# Designing a Minibinder Against a Streptococcus N-Acetyltransferase Domain Protein

The target is an N-acetyltransferase domain-containing protein from Streptococcus.

Target sequence: MYGGAGLYKFDKLSDWMVYLDRLSKDKPVEEGWTATVFLCIRQSDKRMIGICNVRHHLNSLGLLNVSGHIGYSIRPDERKKGYAKVQLRLALLEAKKLGIDKVLVTCADWNIGSERTILANGGVYEDSRLDESTGNMMKRYWINVTERNSI

Starting binder, the first baseline: MSELKPLSFTVEGPENPEDFYEEAKEKAKEMAKRFIKEFGIDEDEYEELVEQIMASILMLRSEYRSSRQ

Here is the predicted structure of the unmutated complex.
């Protein structure tokens, strides 16, 4: 994904994908996993604006402590246009359809834009936890989609 | 601001993790072709769609790693 985990360390997306594949082979989740991948397409010109994941269960410590239910990104040249807020709102609607009533969404403590996106969608701060892979402190927010979908 | 339309699909973790890279690649190609056709996305976007979808699938796998040592 655009600017996803550890991508800043690589010159090419293909090198980053090889790195991710290597990580995924080390210690697979025993219970298996499912997730929803979805793209946000701007209807006026059919451009892909962003991509996000909705993880169906927080059944790994990495998800519970660091990544949460929803990861999302916006195409770099489409940022700061309000799309992140809309994308997170759409992802929350998807989570609700999956039966996820309280959604964990996180951001690095230096990422003011992502924090504002979470707060604009009703995030309630719980705590911060260290992402050992990046050294970032991750702020963890809960969004209650059952009470918030009427807004 | 133009209305954003979500297009989605479900991904499952593979039975054999050694197969996941190639499975993610083939799934990304399948979904890119489908979304281009169904939504009229410019065919010139195909390679970028494949790359972004594939990267998203691989990131999911890395996030579902067991933390047991």
């Amino acid at each position: 994904m655009y600017g996803g985990a550890g991508l800043y360390k690589f010159d090419k997306l293909s090198d980053w994908m090889v790195y991710l594949d290597r990580l995924s082979k080390d210690k697979p989740v025993e219970e298996g996993w499912t997730a929803t991948v979805f793209l946000c397409i701007r209807q006026s010109d059919k451009r892909m604006i962003g991509i996000c994941n909705v993880r169906h269960h927080l059944n790994s410590l990495g998800l519970l402590n660091v990544s949460g239910h929803i990861g999302y990104s916006i195409r770099p040249d489409e940022r700061k246009k309000g799309y992140a807020k809309v994308q997170l709102r759409l992802a929350l609607l998807e989570a609700k359809k999956l039966g996820i009533d309280k959604v964990l969404v996180t951001c690095a403590d230096w990422n003011i834009g992502s924090e504002r996106t979470i707060l604009a969608n009703g995030g309630v701060y719980e705590d911060s936890r260290l992402d050992e892979s990046t050294g970032n402190m991750m702020k963890r927010y809960w969004i209650n989609v059952t009470e918030r979908n009427s807004i | 601001m133009s209305e954003l339309k979500p297009l989605s699909f479900t991904v499952e973790g593979p039975e054999n993790p050694e197969d996941f890279y190639e499975e993610a690649k083939e799934k990304a190609k399948e979904m890119a072709k489908r979304f281009i056709k169904e939504f009229g996305i410019d065919e010139d976007e195909y390679e970028e769609l494949v790359e972004q979808i594939m990267a998203s699938i691989l990131m999911l796998r890395s996030e579902y790693r067991s933390s047991r040592q």

Every structure and every binding outcome described here comes from a prediction model; none has been measured in the lab.

## P6L + F9V + S56E

Two of these changes sit in the binder's first strand, which pairs with a strand of the target. Pro6 packs against the target's Phe38 and Leu90. Phe9 packs on Val37 and also pairs with it backbone to backbone. The third, Ser56, lies in the binder's second helix, where it packs on Ile51 and hydrogen-bonds to Asn53.

Predicted binding is much reduced, so the baseline stays as it was. Leu6 keeps its neighbors and adds Cys40, while Val9 keeps only the backbone pairing. Glu56 still bonds to Asn53 and now also presses on Val37. Elsewhere, the salt bridge from the binder's Glu48 to the target's Arg75 disappears. A negative charge beside nonpolar Val37 and Ile51 may be part of the problem, but three changes made together cannot be told apart.

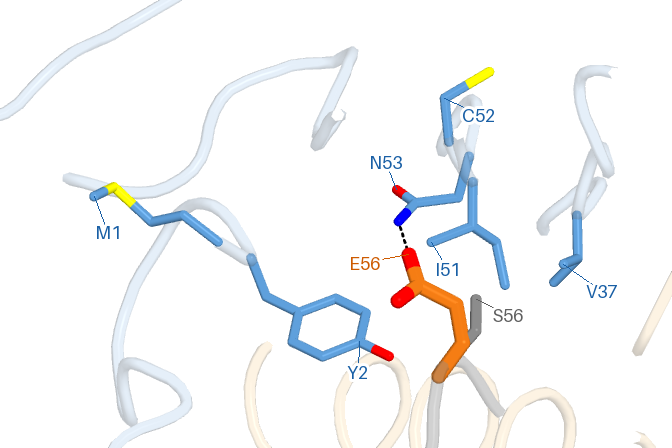
Close-up of S56E, with the old side chain in gray, the new one in orange and the target's Val37, Ile51 and Asn53 among the residues in blue. Here and below, any dashes link polar atoms that lie close in one sampled model; the text follows the consensus of the predictions, so the two can differ.

## F9V

Here the strand change at position 9 stands by itself. In the baseline, the ring of Phe9 lies against the target's Val37 while the backbones of the two residues pair.

This mutant is predicted to destabilize the complex by a large margin, and the baseline is kept. Val9 holds the backbone pairing but loses the side-chain packing on Val37. The smaller side chain probably covers less nonpolar surface in this background. A new hydrogen bond between the binder's Arg61 and the target's Ser24 does not make up for it.

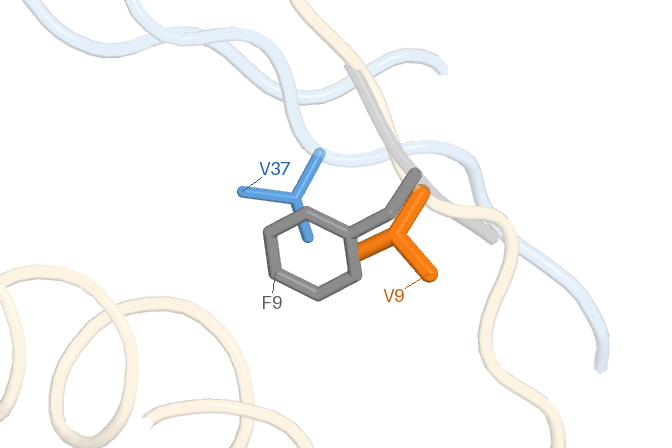
Close-up of F9V beside the target's Val37.

## T10P

Thr10 follows directly in the same strand. Its contact with the target is slight, no more than a graze against Ala35, Thr36 and His56.

Even so, predicted binding drops sharply, and Thr10 stays in the baseline. The binder is modelled in a different pose, in which Pro10 has no lasting contact with the target. The few contacts Thr10 had do not explain so large an effect. Proline is rigid and cannot donate a backbone hydrogen bond, which may matter here, but the changed pose makes the cause hard to read.

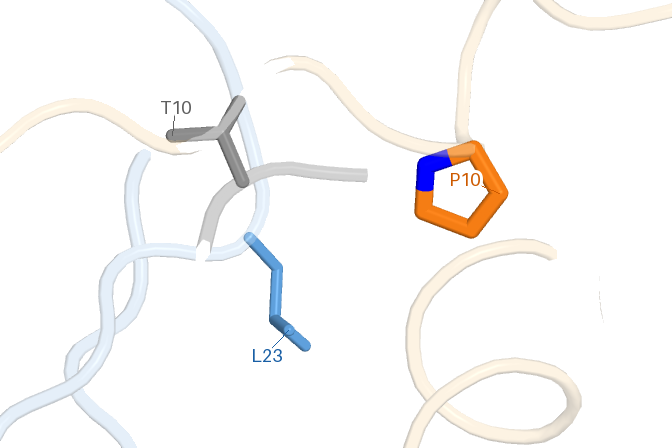
Close-up of T10P, with the old binder laid onto the new pose and the target's Leu23 drawn.

## G13M

Gly13 sits in the loop just after the strand, where its backbone pairs with that of the target's Trp33.

With methionine in its place, predicted binding is far weaker, and the baseline does not change. Met13 keeps the backbone bond and even packs on Gly32 and Trp33. The losses are around it: the binder's Glu12 no longer packs on Thr34, Gln52 leaves Tyr2, and Leu60 leaves Arg55. A likely reading is that a long side chain is too bulky for this spot and pushes its surroundings out of place.

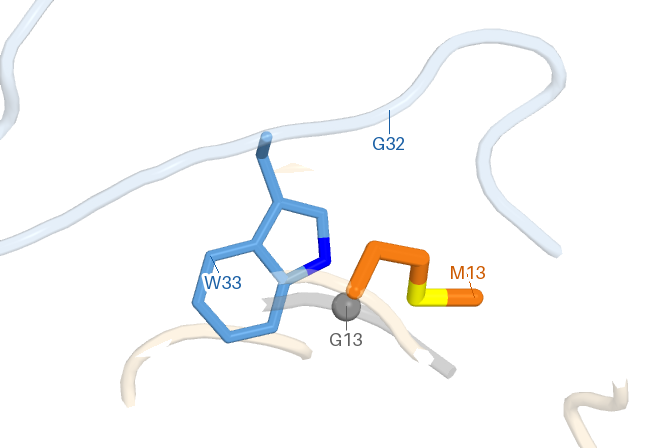
Close-up of G13M beside the target's Gly32 and Trp33.

## S8G

Ser8, back in the strand, packs on the target's Phe38. Glycine removes the side chain altogether.

Predicted binding is essentially unchanged, and the baseline keeps its serine. Gly8 only brushes Val37 and Phe38. Some contacts appear farther away: the binder's Ile41 meets the target's Ile41, Glu45 forms a salt bridge with Arg75, and Glu48 packs on Met48. Serine's side chain is small and polar, so it probably contributed little against Phe38.

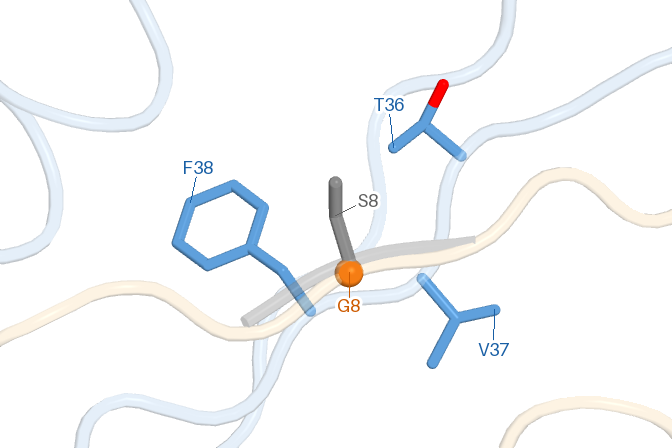
Close-up of S8G, with the target's Thr36, Val37 and Phe38.

## E18V + M59V + S66A

These changes are spread out. Glu18, in the binder's first helix, grazes the target's Lys25. Met59, in the second helix, packs on Gly4 and Trp16. Ser66, near the end of the chain, pairs through its backbone with Lys27.

The mutant has reduced predicted binding, and none of the three is carried forward. Val18 touches nothing steadily, and Ala66 keeps the backbone pairing. Val59 makes only light contact with Ala5, Trp16, Leu20 and Asn53, and nearby Ala55 loses its packing on Met17. The shorter side chain at 59 may fill the space by Trp16 less well, though this mutant cannot separate its effect from the others.

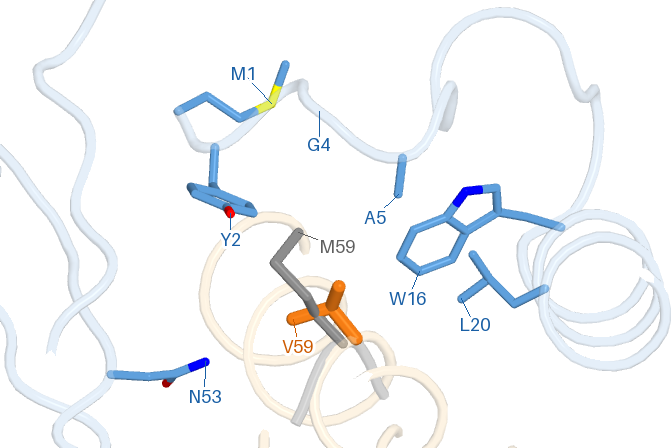
Close-up of M59V, with the target's Gly4, Ala5, Trp16, Leu20 and Asn53 among the residues drawn.

## E45Q

Glu45 is at the start of the second helix and has no steady contact with the target. Glutamine has a similar size but no charge.

Predicted binding holds level, so the baseline remains. The side chain of Gln45 now hydrogen-bonds to the target's backbone at Lys46 and Met48. Arg65 exchanges its packing on Leu23 for a hydrogen bond to the backbone of Ser24. Polar contacts like these replace contacts with water, which may be why they bring no visible gain.

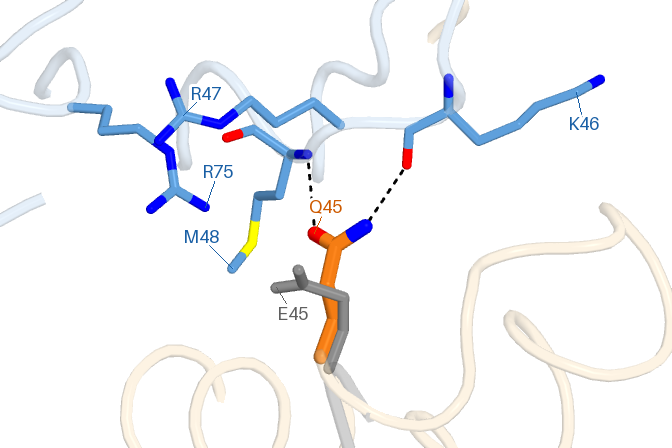
Close-up of E45Q, with the target's Lys46, Arg47, Met48 and Arg75.

## S56E

This is the helix change at position 56 without any companions. Ser56 packs on the target's Ile51 and hydrogen-bonds to Asn53.

The change is predicted to destabilize the complex, and serine stays in the baseline. Glu56 keeps both contacts and adds Val37, yet the binder's Ala55 and Met59 both lose their packing on Trp16, and Arg65 loses Leu23. Glutamate is larger than serine and charged, a poor match for the nonpolar side chains of Val37 and Ile51.

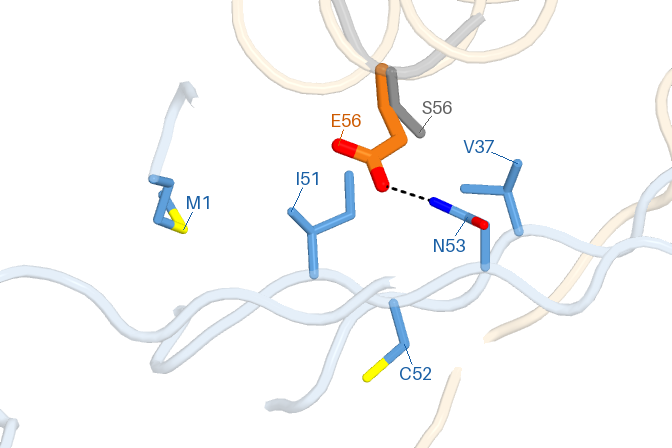
Close-up of S56E, now as a single change, with the target's Val37, Ile51 and Asn53 among the residues drawn.

## L60Y

Leu60 faces the target from the second helix, packing on Trp33, Ala35, Asn53 and Arg55.

Tyrosine here brings a large loss in predicted binding, and the baseline keeps leucine. On paper the new residue looks generous: Tyr60 retains the old contacts, adds Thr34 and Leu63, and its side chain hydrogen-bonds to the backbone of Thr34. But the binder's neighboring Tyr64 gives up its packing on Arg55. The larger ring may crowd this area, a cost that a contact list shows poorly.

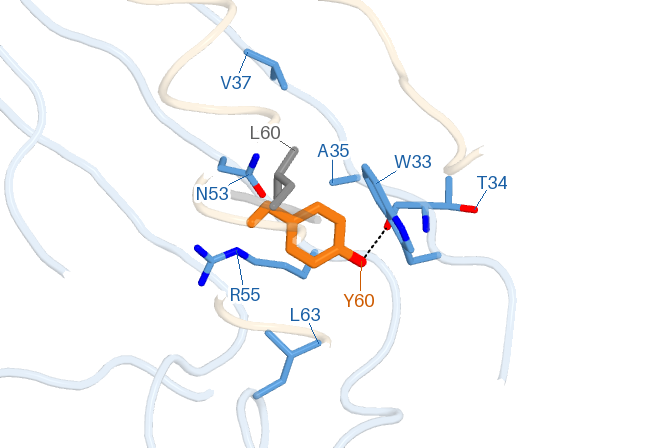
Close-up of L60Y, with the target's Trp33, Thr34, Ala35, Asn53, Arg55 and Leu63 among the residues drawn.

## L7I + S8F + L60I

Leu7 pairs through its backbone with the target's Leu39 and packs on Ile41. Ser8 packs on Phe38, and Leu60 covers Trp33, Ala35, Asn53 and Arg55.

Taken together, the changes leave predicted binding about where it was, and the baseline is not replaced. Ile7 repeats the contacts of Leu7. Phe8 reaches Thr36 and Glu94 as well as Phe38, while Ile60 gives up only Arg55. Ser56, though unchanged, loses its contacts with Ile51 and Asn53. Isoleucine is close to leucine in size and polarity, which fits the mild outcome, although gains and losses could also be canceling out.

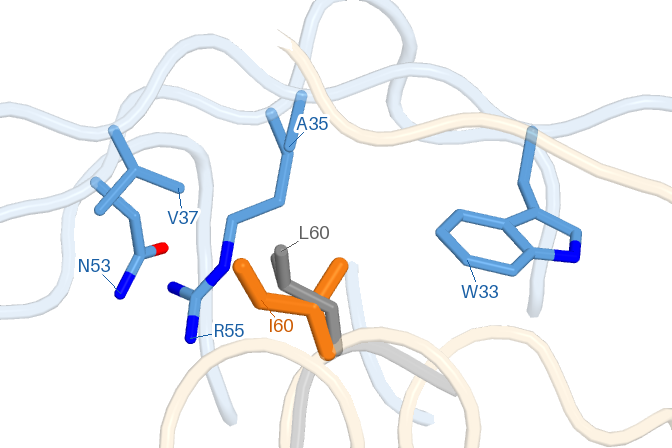
Close-up of L60I, with the target's Trp33, Ala35, Val37, Asn53 and Arg55.

## L4K + K5H + L60V

Leu4, near the start of the strand, packs on the target's Cys40, Arg42, Ile49, Tyr83 and Val86. Lys5 pairs backbone to backbone with Ile41 and packs on Gln43. Leu60 has the same contacts as before.

Predicted binding falls steeply, and the baseline stands. The model does not settle on a reliable pose, so there are no new contacts to interpret. Putting lysine's charge into Leu4's largely nonpolar surroundings is a plausible cause, but the other two changes may share in it.

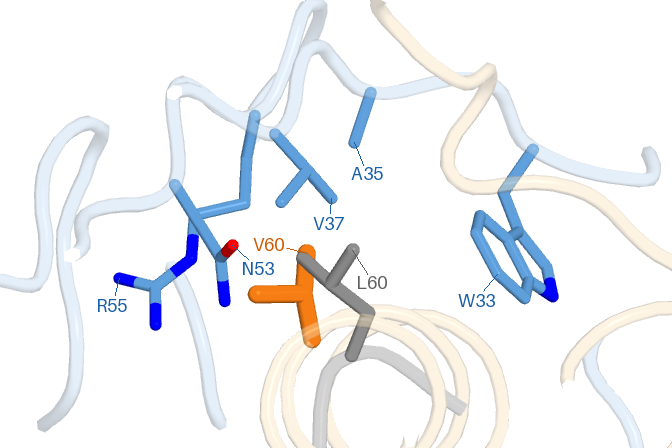
Close-up of L60V, with the variant laid onto the earlier design's pose and the target's Trp33, Ala35, Val37, Asn53 and Arg55 drawn.

## F35R + E51P + A55E

Phe35, at the end of the first helix, packs on the target's Leu39. In the second helix, Glu51 packs on Leu13, and Ala55 on Trp16 and Met17.

This mutant is predicted to bind much less well, and the baseline is unaffected. Arg35 packs on Leu39, Ile41 and Met48, and its side chain bonds to the backbone of Lys46. Pro51 moves to Trp16, and Glu55 packs on Trp16 and Tyr19 with a hydrogen bond to the latter. Meanwhile, the salt bridge between Glu48 and Arg75 is lost. Proline within a helix generally disrupts it, so E51P is a suspect, but not an isolated one.

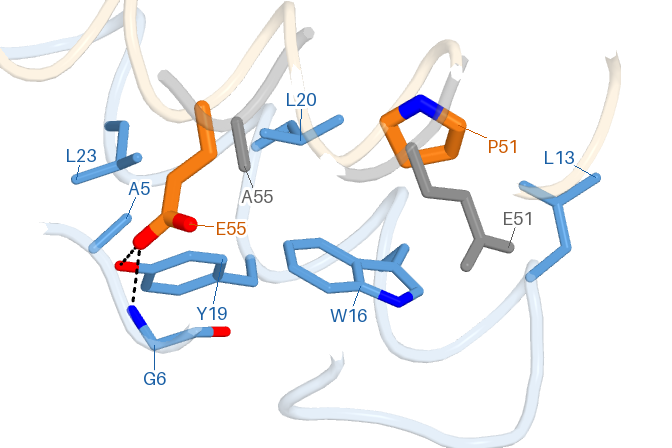
Close-up of A55E and E51P, with the target's Leu13, Trp16 and Tyr19 among the residues drawn.

## S56T

Position 56 returns with a gentler replacement: threonine keeps serine's hydroxyl and adds a methyl group. Ser56 still packs on the target's Ile51 and bonds to Asn53 in the baseline.

Predicted binding is reduced, and serine is retained. Thr56 packs on Val37 and Ile51 but no longer hydrogen-bonds to Asn53. The added bulk may cost the residue its polar contact.

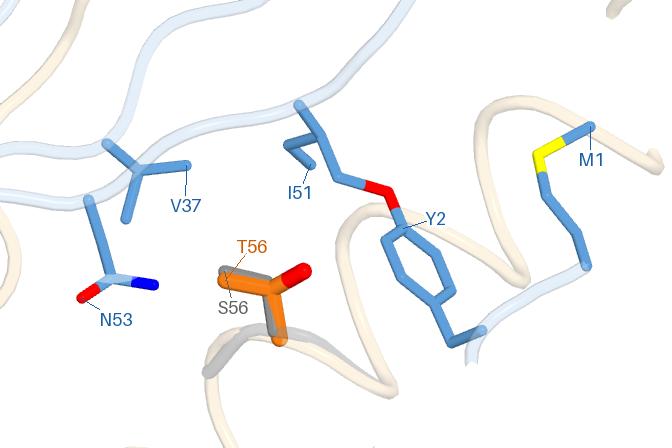
Close-up of S56T, with the target's Val37, Ile51 and Asn53 among the residues drawn.

## L4G

Leu4 packs among Cys40, Arg42, Ile49, Tyr83 and Val86 of the target, and glycine strips that side chain away.

The result is a large predicted loss, and the baseline keeps Leu4. The pose shifts, and Gly4 has no steady contact. The backbone pairing on either side goes too, from the binder's Glu3 to Gln43 and from Lys5 to Ile41. The missing nonpolar side chain probably weakens the anchoring of this end of the strand.

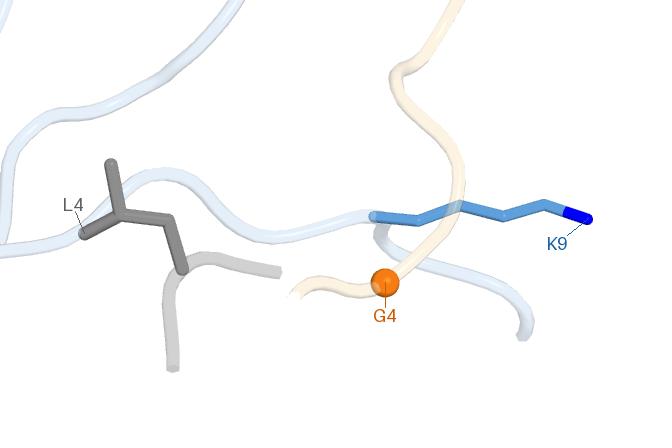
Close-up of L4G, with the old binder laid onto the new pose and the target's Lys9 drawn.

## P6L + F9V + E45Q

Pro6 packs on the target's Phe38 and Leu90, Phe9 packs on and pairs with Val37, and Glu45 has no steady contact.

Predicted binding is improved, and all three changes carry forward into a new baseline. Leu6 packs on Phe38, Cys40, Cys52 and Leu90. Val9 keeps its backbone pairing, and the side chain of Gln45 bonds to the backbone of Lys46 and Met48. The binder's Ser2, Glu3 and Thr10 gain hydrogen bonds to Gln43, Tyr83 and Thr36. There are losses as well: Ser56 lets go of Ile51 and Asn53, and Leu60 of Trp33. Leucine's nonpolar side chain suits the surface under position 6, but P6L has not been tried singly, so the credit belongs to the combination.

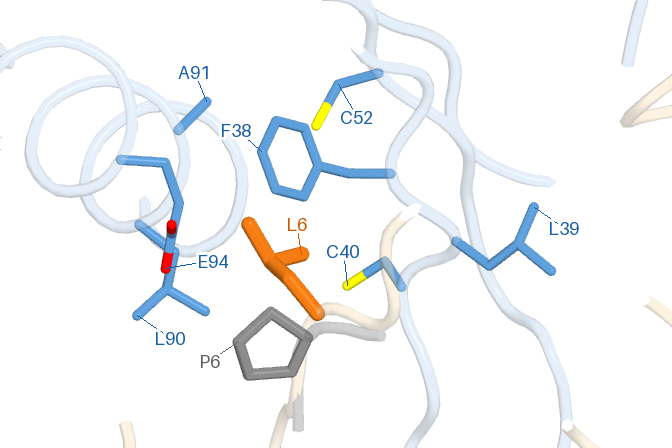
Close-up of P6L, with the target's Phe38, Cys40, Cys52 and Leu90 among the residues drawn.

## T10P, on the Leu6, Val9 and Gln45 background

In this baseline, Thr10 hydrogen-bonds to the target's Thr36, a contact that proline's side chain cannot make.

The change is nevertheless predicted to stabilize the complex, and Pro10 joins the baseline. Pro10 itself only skims Ala35 and Thr36. Elsewhere, the binder's Tyr21 gains Val18, Leu60 packs on Trp33 again, and Ala55 trades Trp16 for Leu13. Arg61 loses its bond to the backbone of Asp26 and its packing on Pro28. These contacts do not clearly explain the gain. What does stand out is the dependence on background, since the same change was strongly unfavorable in the starting design.

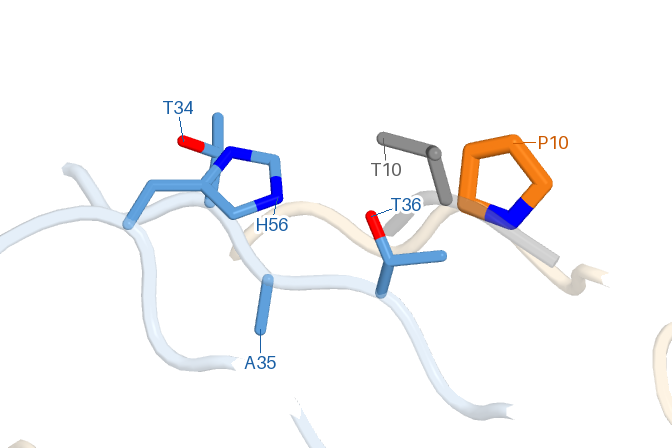
Close-up of T10P on the newer baseline, with the target's Thr34, Ala35, Thr36 and His56.

## The final design

The best design by prediction is this last mutant, which carries P6L, F9V, T10P and E45Q and is predicted to bind better than the start.

Final binder: MSELKLLSVPVEGPENPEDFYEEAKEKAKEMAKRFIKEFGIDEDQYEELVEQIMASILMLRSEYRSSRQ

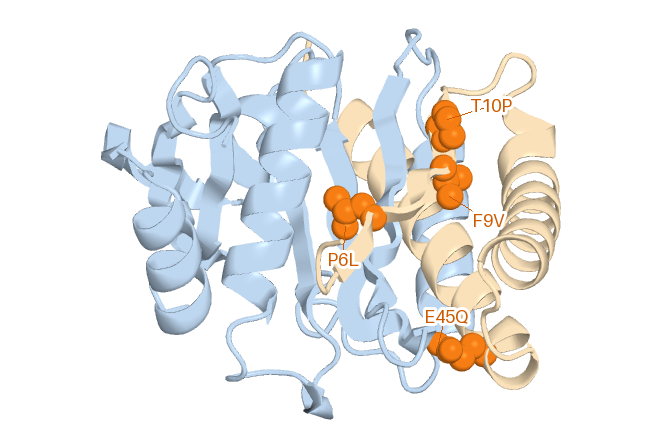
The whole final complex, with the target in pale blue, the binder in pale orange and the side chains that differ from the start as orange spheres.

## What this target wants from a binder

The predictions favor a strand laid along the target's own, with a nonpolar side chain at position 4. Leu4 sits among Cys40, Arg42, Ile49, Tyr83 and Val86, and glycine there costs a great deal. Lysine also appeared in a much weaker mutant, though not by itself. Leucine at 6 belongs to the improved combination, but also to an unfavorable one containing S56E. Position 8 is forgiving: glycine makes no difference, and phenylalanine is tolerated in company.

Positions 9 and 10 depend on their background. Valine at 9 and proline at 10 are each strongly unfavorable in the starting design, yet both are part of the best one. A change that fails once may therefore merit another try after its neighbors change. In the loop, glycine at 13 is preferred over bulky methionine.

On the second helix, position 56 favors small serine over threonine or glutamate. Position 60 favors leucine, which packs near Trp33 and Ala35; isoleucine is tolerated in combination, while tyrosine is too much. Methionine at 59 looks worth keeping by Trp16, with less certainty. Glutamine at 45 is neutral by itself and compatible with the best design.

Binder residues Glu63, which forms a salt bridge with Arg55, and Tyr64, which packs on Trp33 and Arg55, also appear to carry the interface, but neither was varied. The main things to avoid are charge against Val37 and Ile51, extra bulk at 13, 56 or 60, and the loss of the nonpolar anchor at 4.